# Mutations in a minibinder against a DUF503 protein

The starting design was a 65-residue minibinder whose two helices lay across the β-strands of its target, a DUF503 domain-containing protein from Gammaproteobacteria. Its second helix covered a largely hydrophobic surface, while loops at both ends reached neighbouring residues.

Target sequence: MHIVILTLTFTLPGCGSLKEKRQRMGGLHERFGRSPSVAVCESGERDRHDASEWTFVIVGLSKREIESQCREIEEKIERIVDARVMNVEREFI

Starting design: LRNVHNPAFREEAEDIFDEYEEKLEEGSELSPEEIMSELAEEVLKALLRANGLDPELVVKGFEAQ

The predicted pose of the binder on its target:
């Protein structure tokens, strides 16, 4: 088994409240927290309305499978989240 | 999270990994998918603790809880 930590950082142009931020982030917990082998949370910038940091822990049997899952997560996020992705980091542990 | 490289987190993550790998090898009431799901959850909780954050921030869909 292999473990990756995937961290994404965002800015939310024009976002004026934490309530609006939660709406624009598109339910990442609901979309990914029910996936087998994936855990997710907002891990930083929680008190800011114009920024957000999200961390995923992904477990897989192979590094190829994990890389495929990371790519799928990143692509889906770009489609559903109303925010600008500023940084993406992957760290195998 | 800046503490991804933290030695204390890395050590805790390794301990968690070994526990769940043993469950997979020796057999468990949990399915392989459930084992990997719990491993992911516990590692994220450990990372949150290493960053001074509440491990209850991890939200997941419960299939057996």

All structures and effects were computed, and none was confirmed by experiment. Each mutant was compared with its parent, the best design at that point.

## Leu1 to Met, Leu24 to Tyr, Glu33 to Asp

The predicted effect on affinity was beneficial, and this mutant became the parent. At the binder's N-terminus, methionine kept leucine's packing against target Ser43 and Thr55, added Thr7, and moved a backbone hydrogen bond from Glu53 to Thr7. In helix 1, the larger Tyr24 reached beyond target Met1 to Leu61. Asp33 in helix 2 newly met target Pro36. Wider coverage may explain the gain, though no mutation was isolated.

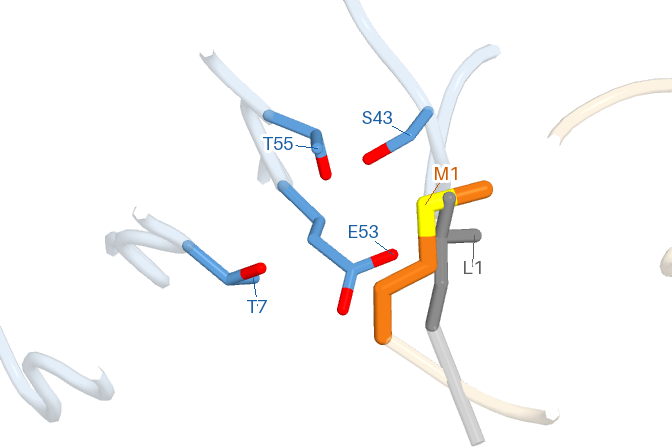
Leu1 to Met, with the old side chain gray, the new one orange, and target Thr7, Ser43, Glu53 and Thr55 blue. Throughout, dashed lines are the polar contacts of just the one model drawn; only those that persist from model to model count as bonds in the text.

## Phe17 to Leu, Met36 to Phe, Phe62 to Trp

This mutant was predicted to outperform the parent and replaced it. Leu17 in helix 1 preserved contact with target Met1 and Ile3. Phe36 in helix 2 added target Met1 and Leu61 to Ser37 and Val59, suggesting that a ring filled this mostly nonpolar patch better. In the tail, Trp62 spread from target Pro36 onto Arg34 and Ser35 and formed a backbone hydrogen bond with Gly33.

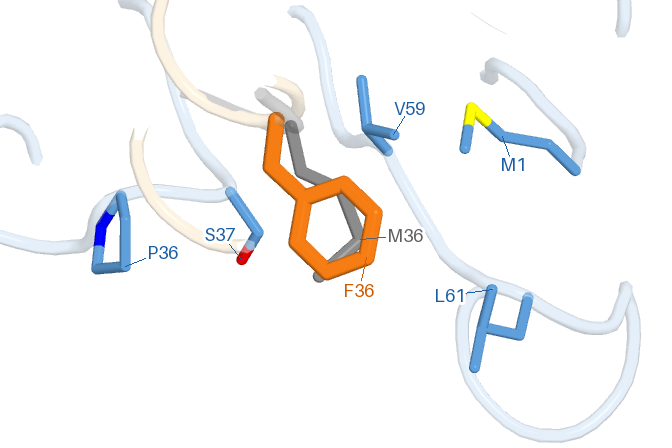
Met36 to Phe beside target Met1, Ser37, Val59 and Leu61.

## Leu44 to Glu, Leu47 to Phe, Leu57 to Lys

The prediction flagged a large affinity loss, so the parent stayed. In helix 2, Leu44 had covered target Ala39, Val40, Cys41, Thr55 and Val57. Glutamate bonded to the Val40 backbone but left Thr55 and Val57, and burying its charge was probably costly. Binder Phe47 added target Thr55 to its Ile5 contact, while loop residue Lys57 only grazed target Arg46.

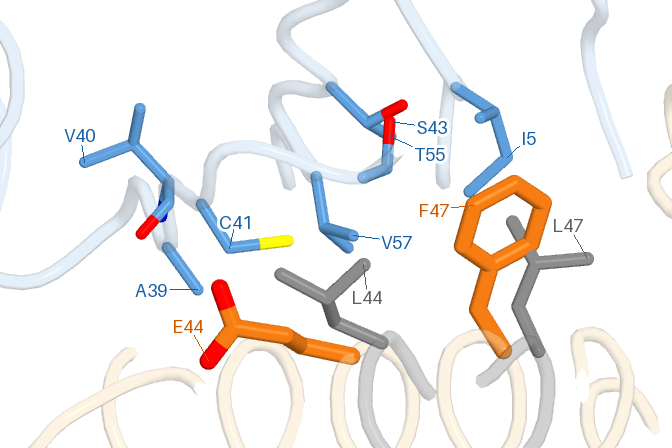
Leu44 to Glu and Leu47 to Phe over target Ile5, Val40, Cys41, Thr55 and Val57.

## Met1 to Ile, Glu21 to Gln, Val59 to Met

The computed effect on affinity was strongly detrimental. Binder Ile1 lost target Thr55, and its backbone bond switched from Thr7 to Glu53, perhaps because a branched side chain fitted less well. In the tail, Met59 lost valine's close fit against target His29. Gln21 in helix 1 retained glutamate's interactions with target Met1.

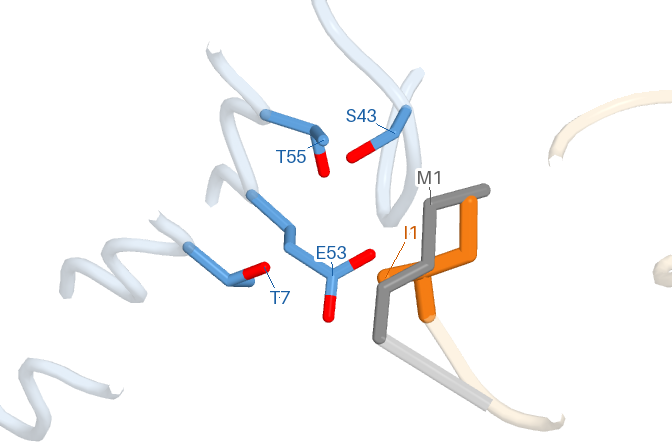
Met1 to Ile near target Thr7, Ser43, Glu53 and Thr55.

## Met1 to Ile, Phe36 to Met, Glu41 to Ser

In the prediction, this binder underperformed the parent. Its Ile1 gave up target Thr7 and Thr55. Met36 reached the same target residues as phenylalanine, and position 41 in helix 2 stayed marginal to target Ala39. The tail's Gly61 also lost its backbone bond to target Gly33, so the clearest losses lay at the chain ends.

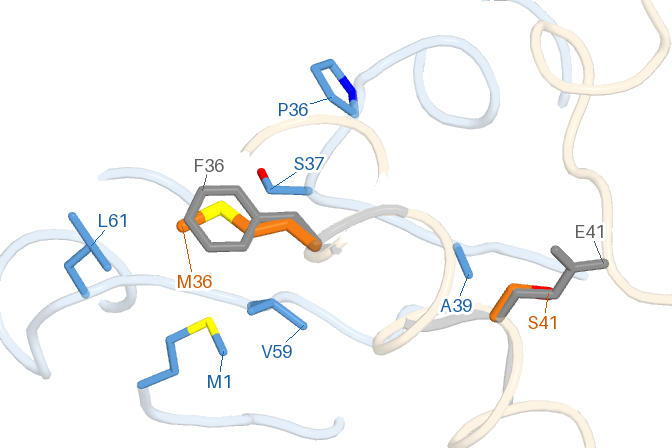
Phe36 to Met and Glu41 to Ser with target Met1, Ser37, Ala39, Val59 and Leu61.

## Phe9 to Leu, Lys60 to Leu, Trp62 to Gln

Modelling flagged an affinity loss. The smaller Leu9 in helix 1 no longer reached target Ile5. In the tail, Lys60 had donated hydrogen bonds to the backbone of target Ser35 and Val38, which a leucine side chain cannot do. Gln62 left the target's Pro36 loop for Arg22 and Trp54.

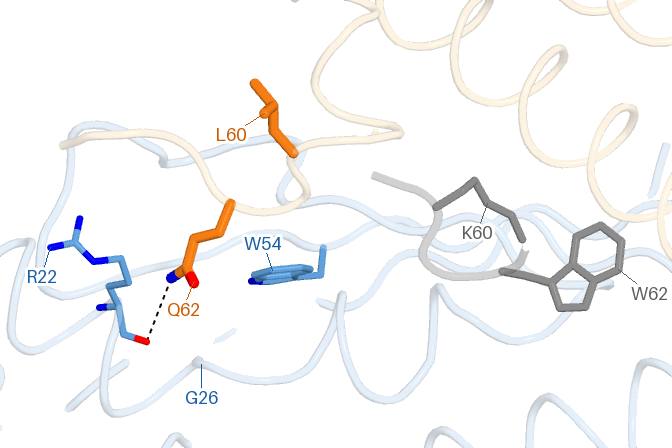
Trp62 to Gln and Lys60 to Leu near target Arg22, Gly26 and Trp54, with the parent overlaid on the new pose.

## Ala40 to Ser, Leu47 to Ala, Lys60 to Leu

The expected effect on affinity was severely detrimental, and the binder shifted. In helix 2, position 40 moved from target Val38 to Val59, and position 47 from Ile5 to Val57. Leu60 lost lysine's hydrogen bonds. Added polarity and reduced bulk on the hydrophobic face, together with a looser tail, plausibly unseated the helix.

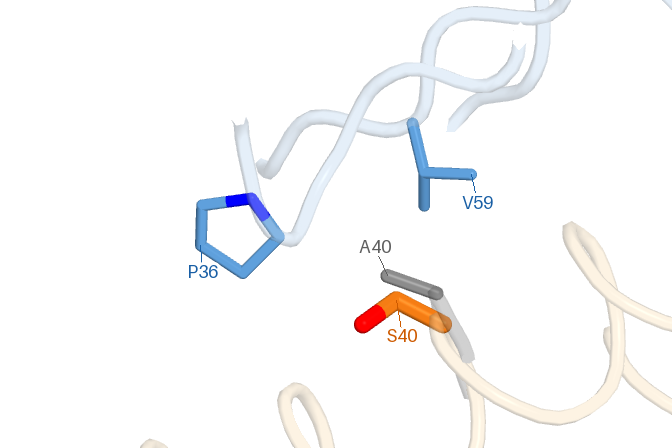
Ala40 to Ser near target Pro36 and Val59, with the parent overlaid on the new pose.

## Ser37 to Arg, Val59 to Asn, Lys60 to Phe

This mutant was predicted to perform like the parent and was not kept. Arg37 in helix 2 retained serine's contact with target Pro36 and added hydrogen bonds to the backbone of Gly33, Ser35 and Val38. It may thus have stood in for binder Lys60, offsetting a tail in which Asn59 and Phe60 only brushed target His29.

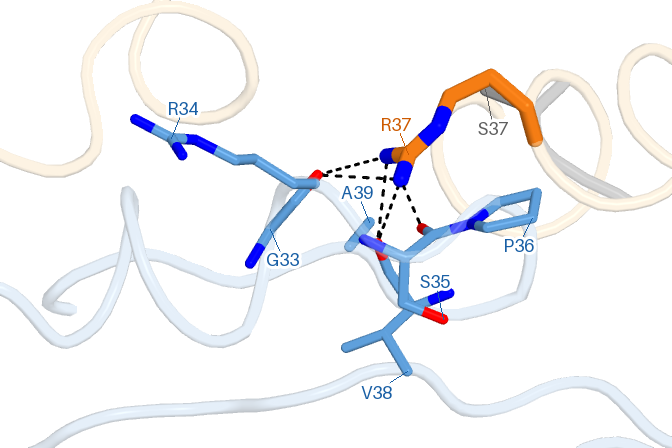
Ser37 to Arg beside target Gly33, Ser35, Pro36 and Val38.

## Met1 to Arg, Phe9 to His, Ala13 to Ser

A large affinity loss was predicted. Binder Arg1 abandoned methionine's site for a salt bridge with target Glu45. His9 traded packing on target Ile5 for a hydrogen bond to Glu91, and Ser13 in helix 1 settled against target Ile93. Binder Val4 also disengaged. The new polar interactions apparently did not repay the lost packing.

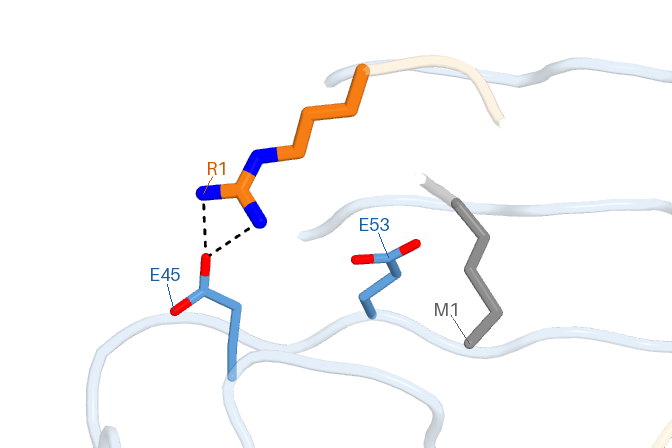
Met1 to Arg near target Glu45 and Glu53, with the parent overlaid on the new pose.

## Asp18 to Ala, Glu21 to Gln, Gly61 to Ala

No effect on affinity was expected, and the parent stayed. Position 18 in helix 1 remained off the interface, and Gln21 still bonded to the backbone of target Met1, an interaction that seemed not to need charge. Ala61 exchanged a backbone bond with target Gly33 for packing against Gly33 and Arg34.

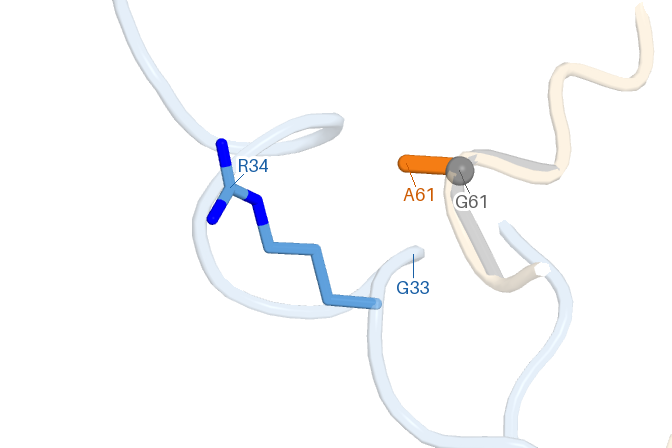
Gly61 to Ala beside target Gly33 and Arg34.

## Tyr24 to Ile, Ile35 to Thr, Ala40 to Met

The modelled binder fell far short of the parent. Its Met40 spread from target Val38 to Ser37, Val57, Ile58 and Val59, but neighbouring Phe36 lost target Ser37 and Leu61, suggesting crowding where alanine had fitted. Ile24 also lost target Leu61, and Thr35 in helix 2 dropped a faint contact with target Met1.

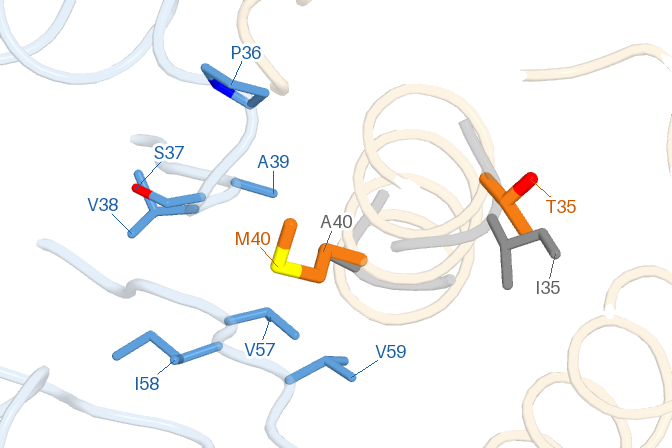
Ala40 to Met and Ile35 to Thr with target Ser37, Val38, Val57, Ile58 and Val59.

## Met1 to Arg, Ala13 to Met, Glu14 to Phe

The prediction flagged a steep drop in affinity. Binder Arg1 found no stable partner. In helix 1, the bulkier Met13 and Phe14 both rested on target Ile93, possibly displacing binder Arg10, which lost that contact and its hydrogen bond to the target's Phe92 backbone.

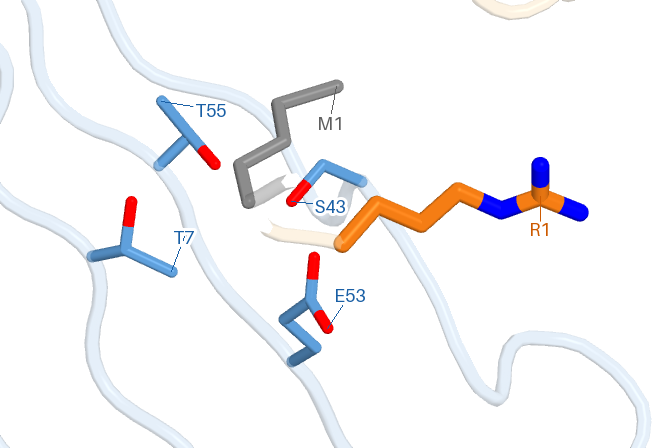
Met1 to Arg with target Thr7, Ser43, Glu53 and Thr55.

## His5 to Arg, Glu22 to Arg, Gly61 to Ala

The computed effect on affinity was neutral, and nothing was carried forward. In the N-terminal loop, Arg5 added a salt bridge to target Glu91, perhaps of little value because binder Arg10 already paired with it. Position 22 in helix 1 stayed clear of the target. Ala61 kept the backbone bond to target Gly33 and touched Arg34.

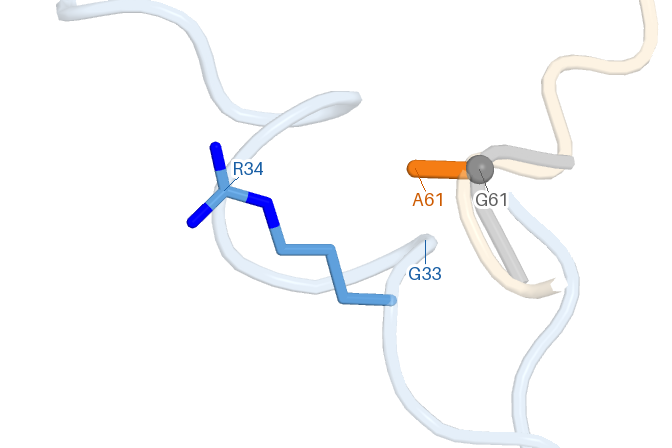
Gly61 to Ala next to target Gly33 and Arg34.

## Val4 to Trp, Asp33 to Leu, Gly61 to Tyr

This mutant was predicted to underperform the parent. Trp4 lost valine's packing against target Ile5 and Glu91, and binder Met1 came away from target Thr7 and Thr55, suggesting that the ring was too large for this loop. Leu33 still met target Pro36. Tyr61 gained target His29, Glu30 and Arg34, evidently without compensating.

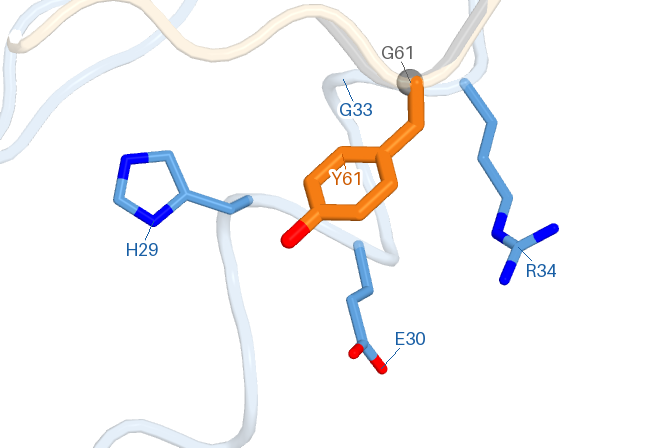
Gly61 to Tyr beside target His29, Glu30, Gly33 and Arg34.

## Met1 to Ile, His5 to Arg, Tyr24 to Leu

Modelling pointed to an affinity loss. Binder Ile1 again lost target Thr55 and bonded to Glu53, while Leu24 lacked tyrosine's reach to target Leu61. Binder Phe9 and Leu47 both left target Ile5. This thinner packing probably outweighed the salt bridge from Arg5 to target Glu91.

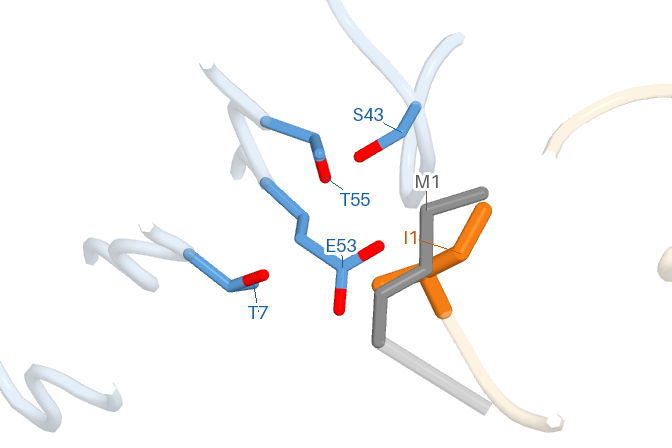
Met1 to Ile among target Thr7, Ser43, Glu53 and Thr55.

## Met1 to Arg, Leu17 to Trp, Trp62 to Tyr

The predicted effect on affinity was strongly detrimental. Neither Arg1 nor Tyr62 held a lasting contact, which likely loosened both ends of the binder. Trp17 added target Ile93, but binder Glu21 lost its hydrogen bond to target Met1 and binder Leu39 its packing there, possibly through crowding.

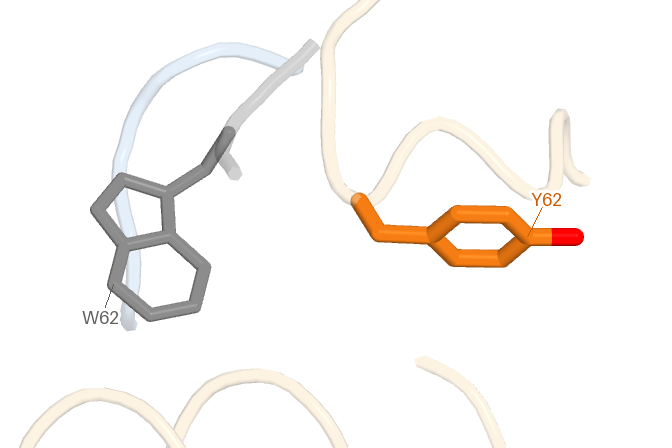
Trp62 to Tyr, with the parent overlaid on the new pose and no target residue near enough to draw.

## Leu17 to Phe, Phe36 to Asn, Leu48 to Ala

In the prediction, this binder greatly underperformed the parent. Polar Asn36 hydrogen-bonded to target Ser37 but gave up Met1 and Leu61. Further along helix 2, Ala48 was too short to reach target Cys41, while Phe17 lost target Ile3. Reduced hydrophobic coverage was the likely cause.

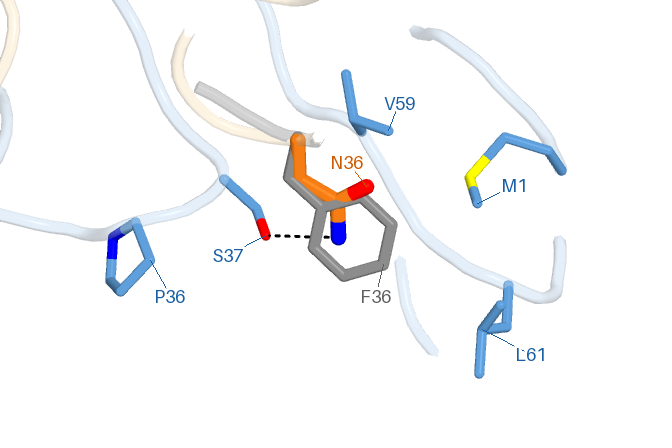
Phe36 to Asn beside target Met1, Ser37, Val59 and Leu61.

## His5 to Arg, Val59 to Met, Trp62 to Tyr

The prediction indicated little change in affinity, so the parent stayed. Arg5 formed a salt bridge with target Glu91, and Met59 replaced packing on target His29 with a backbone hydrogen bond. Tyr62 left the target's Pro36 loop to lie against Arg22 and Trp54 and hydrogen-bond to Glu42. This alternative site may have balanced the lost contacts.

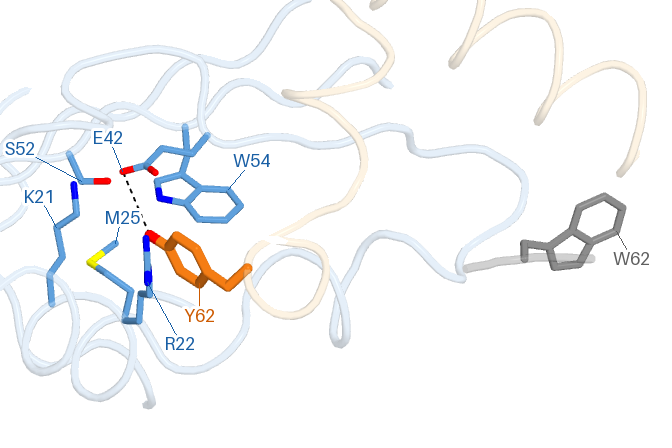
Trp62 to Tyr near target Arg22, Glu42 and Trp54, with the parent overlaid on the new pose.

## The resulting design and what the target favored

The best design was the second mutant, predicted to bind far better than the start. It carried Leu1 to Met, Phe17 to Leu, Leu24 to Tyr, Glu33 to Asp, Met36 to Phe and Phe62 to Trp.

Final design: MRNVHNPAFREEAEDILDEYEEKYEEGSELSPDEIFSELAEEVLKALLRANGLDPELVVKGWEAQ

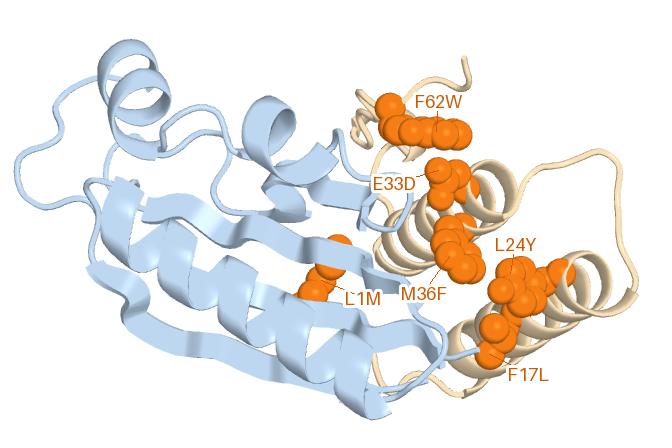
The final complex, with the target pale blue, the binder pale orange and side chains that differ from the start as orange spheres.

Because mutations came in groups, preferences at single positions remain inferences. The predictions favored a hydrophobic face on binder helix 2, with Phe36, Leu39, Val43, Leu44, Leu47 and Leu48 covering the target's strands around a small Ala40. From helix 1, they favored aromatic Phe9 on target Ile5 and Tyr24 on target Met1 and Leu61, with Arg10 paired to target Glu91.

At the binder's N-terminus, they favored flexible Met1 against target Thr7, Ser43 and Thr55, beside a compact Val4. The tail was more adaptable, but appeared to benefit from an aromatic residue at 62 and a hydrogen-bond donor for the backbone of target Ser35 and Val38, supplied by Lys60 or possibly by Arg37 from helix 2.

The predictions disfavored mutants with arginine or isoleucine at binder position 1, bulky residues at 4 or 40, or polar or truncated side chains on the hydrophobic face. Extra salt bridges brought no evident gain and did not make up for lost packing.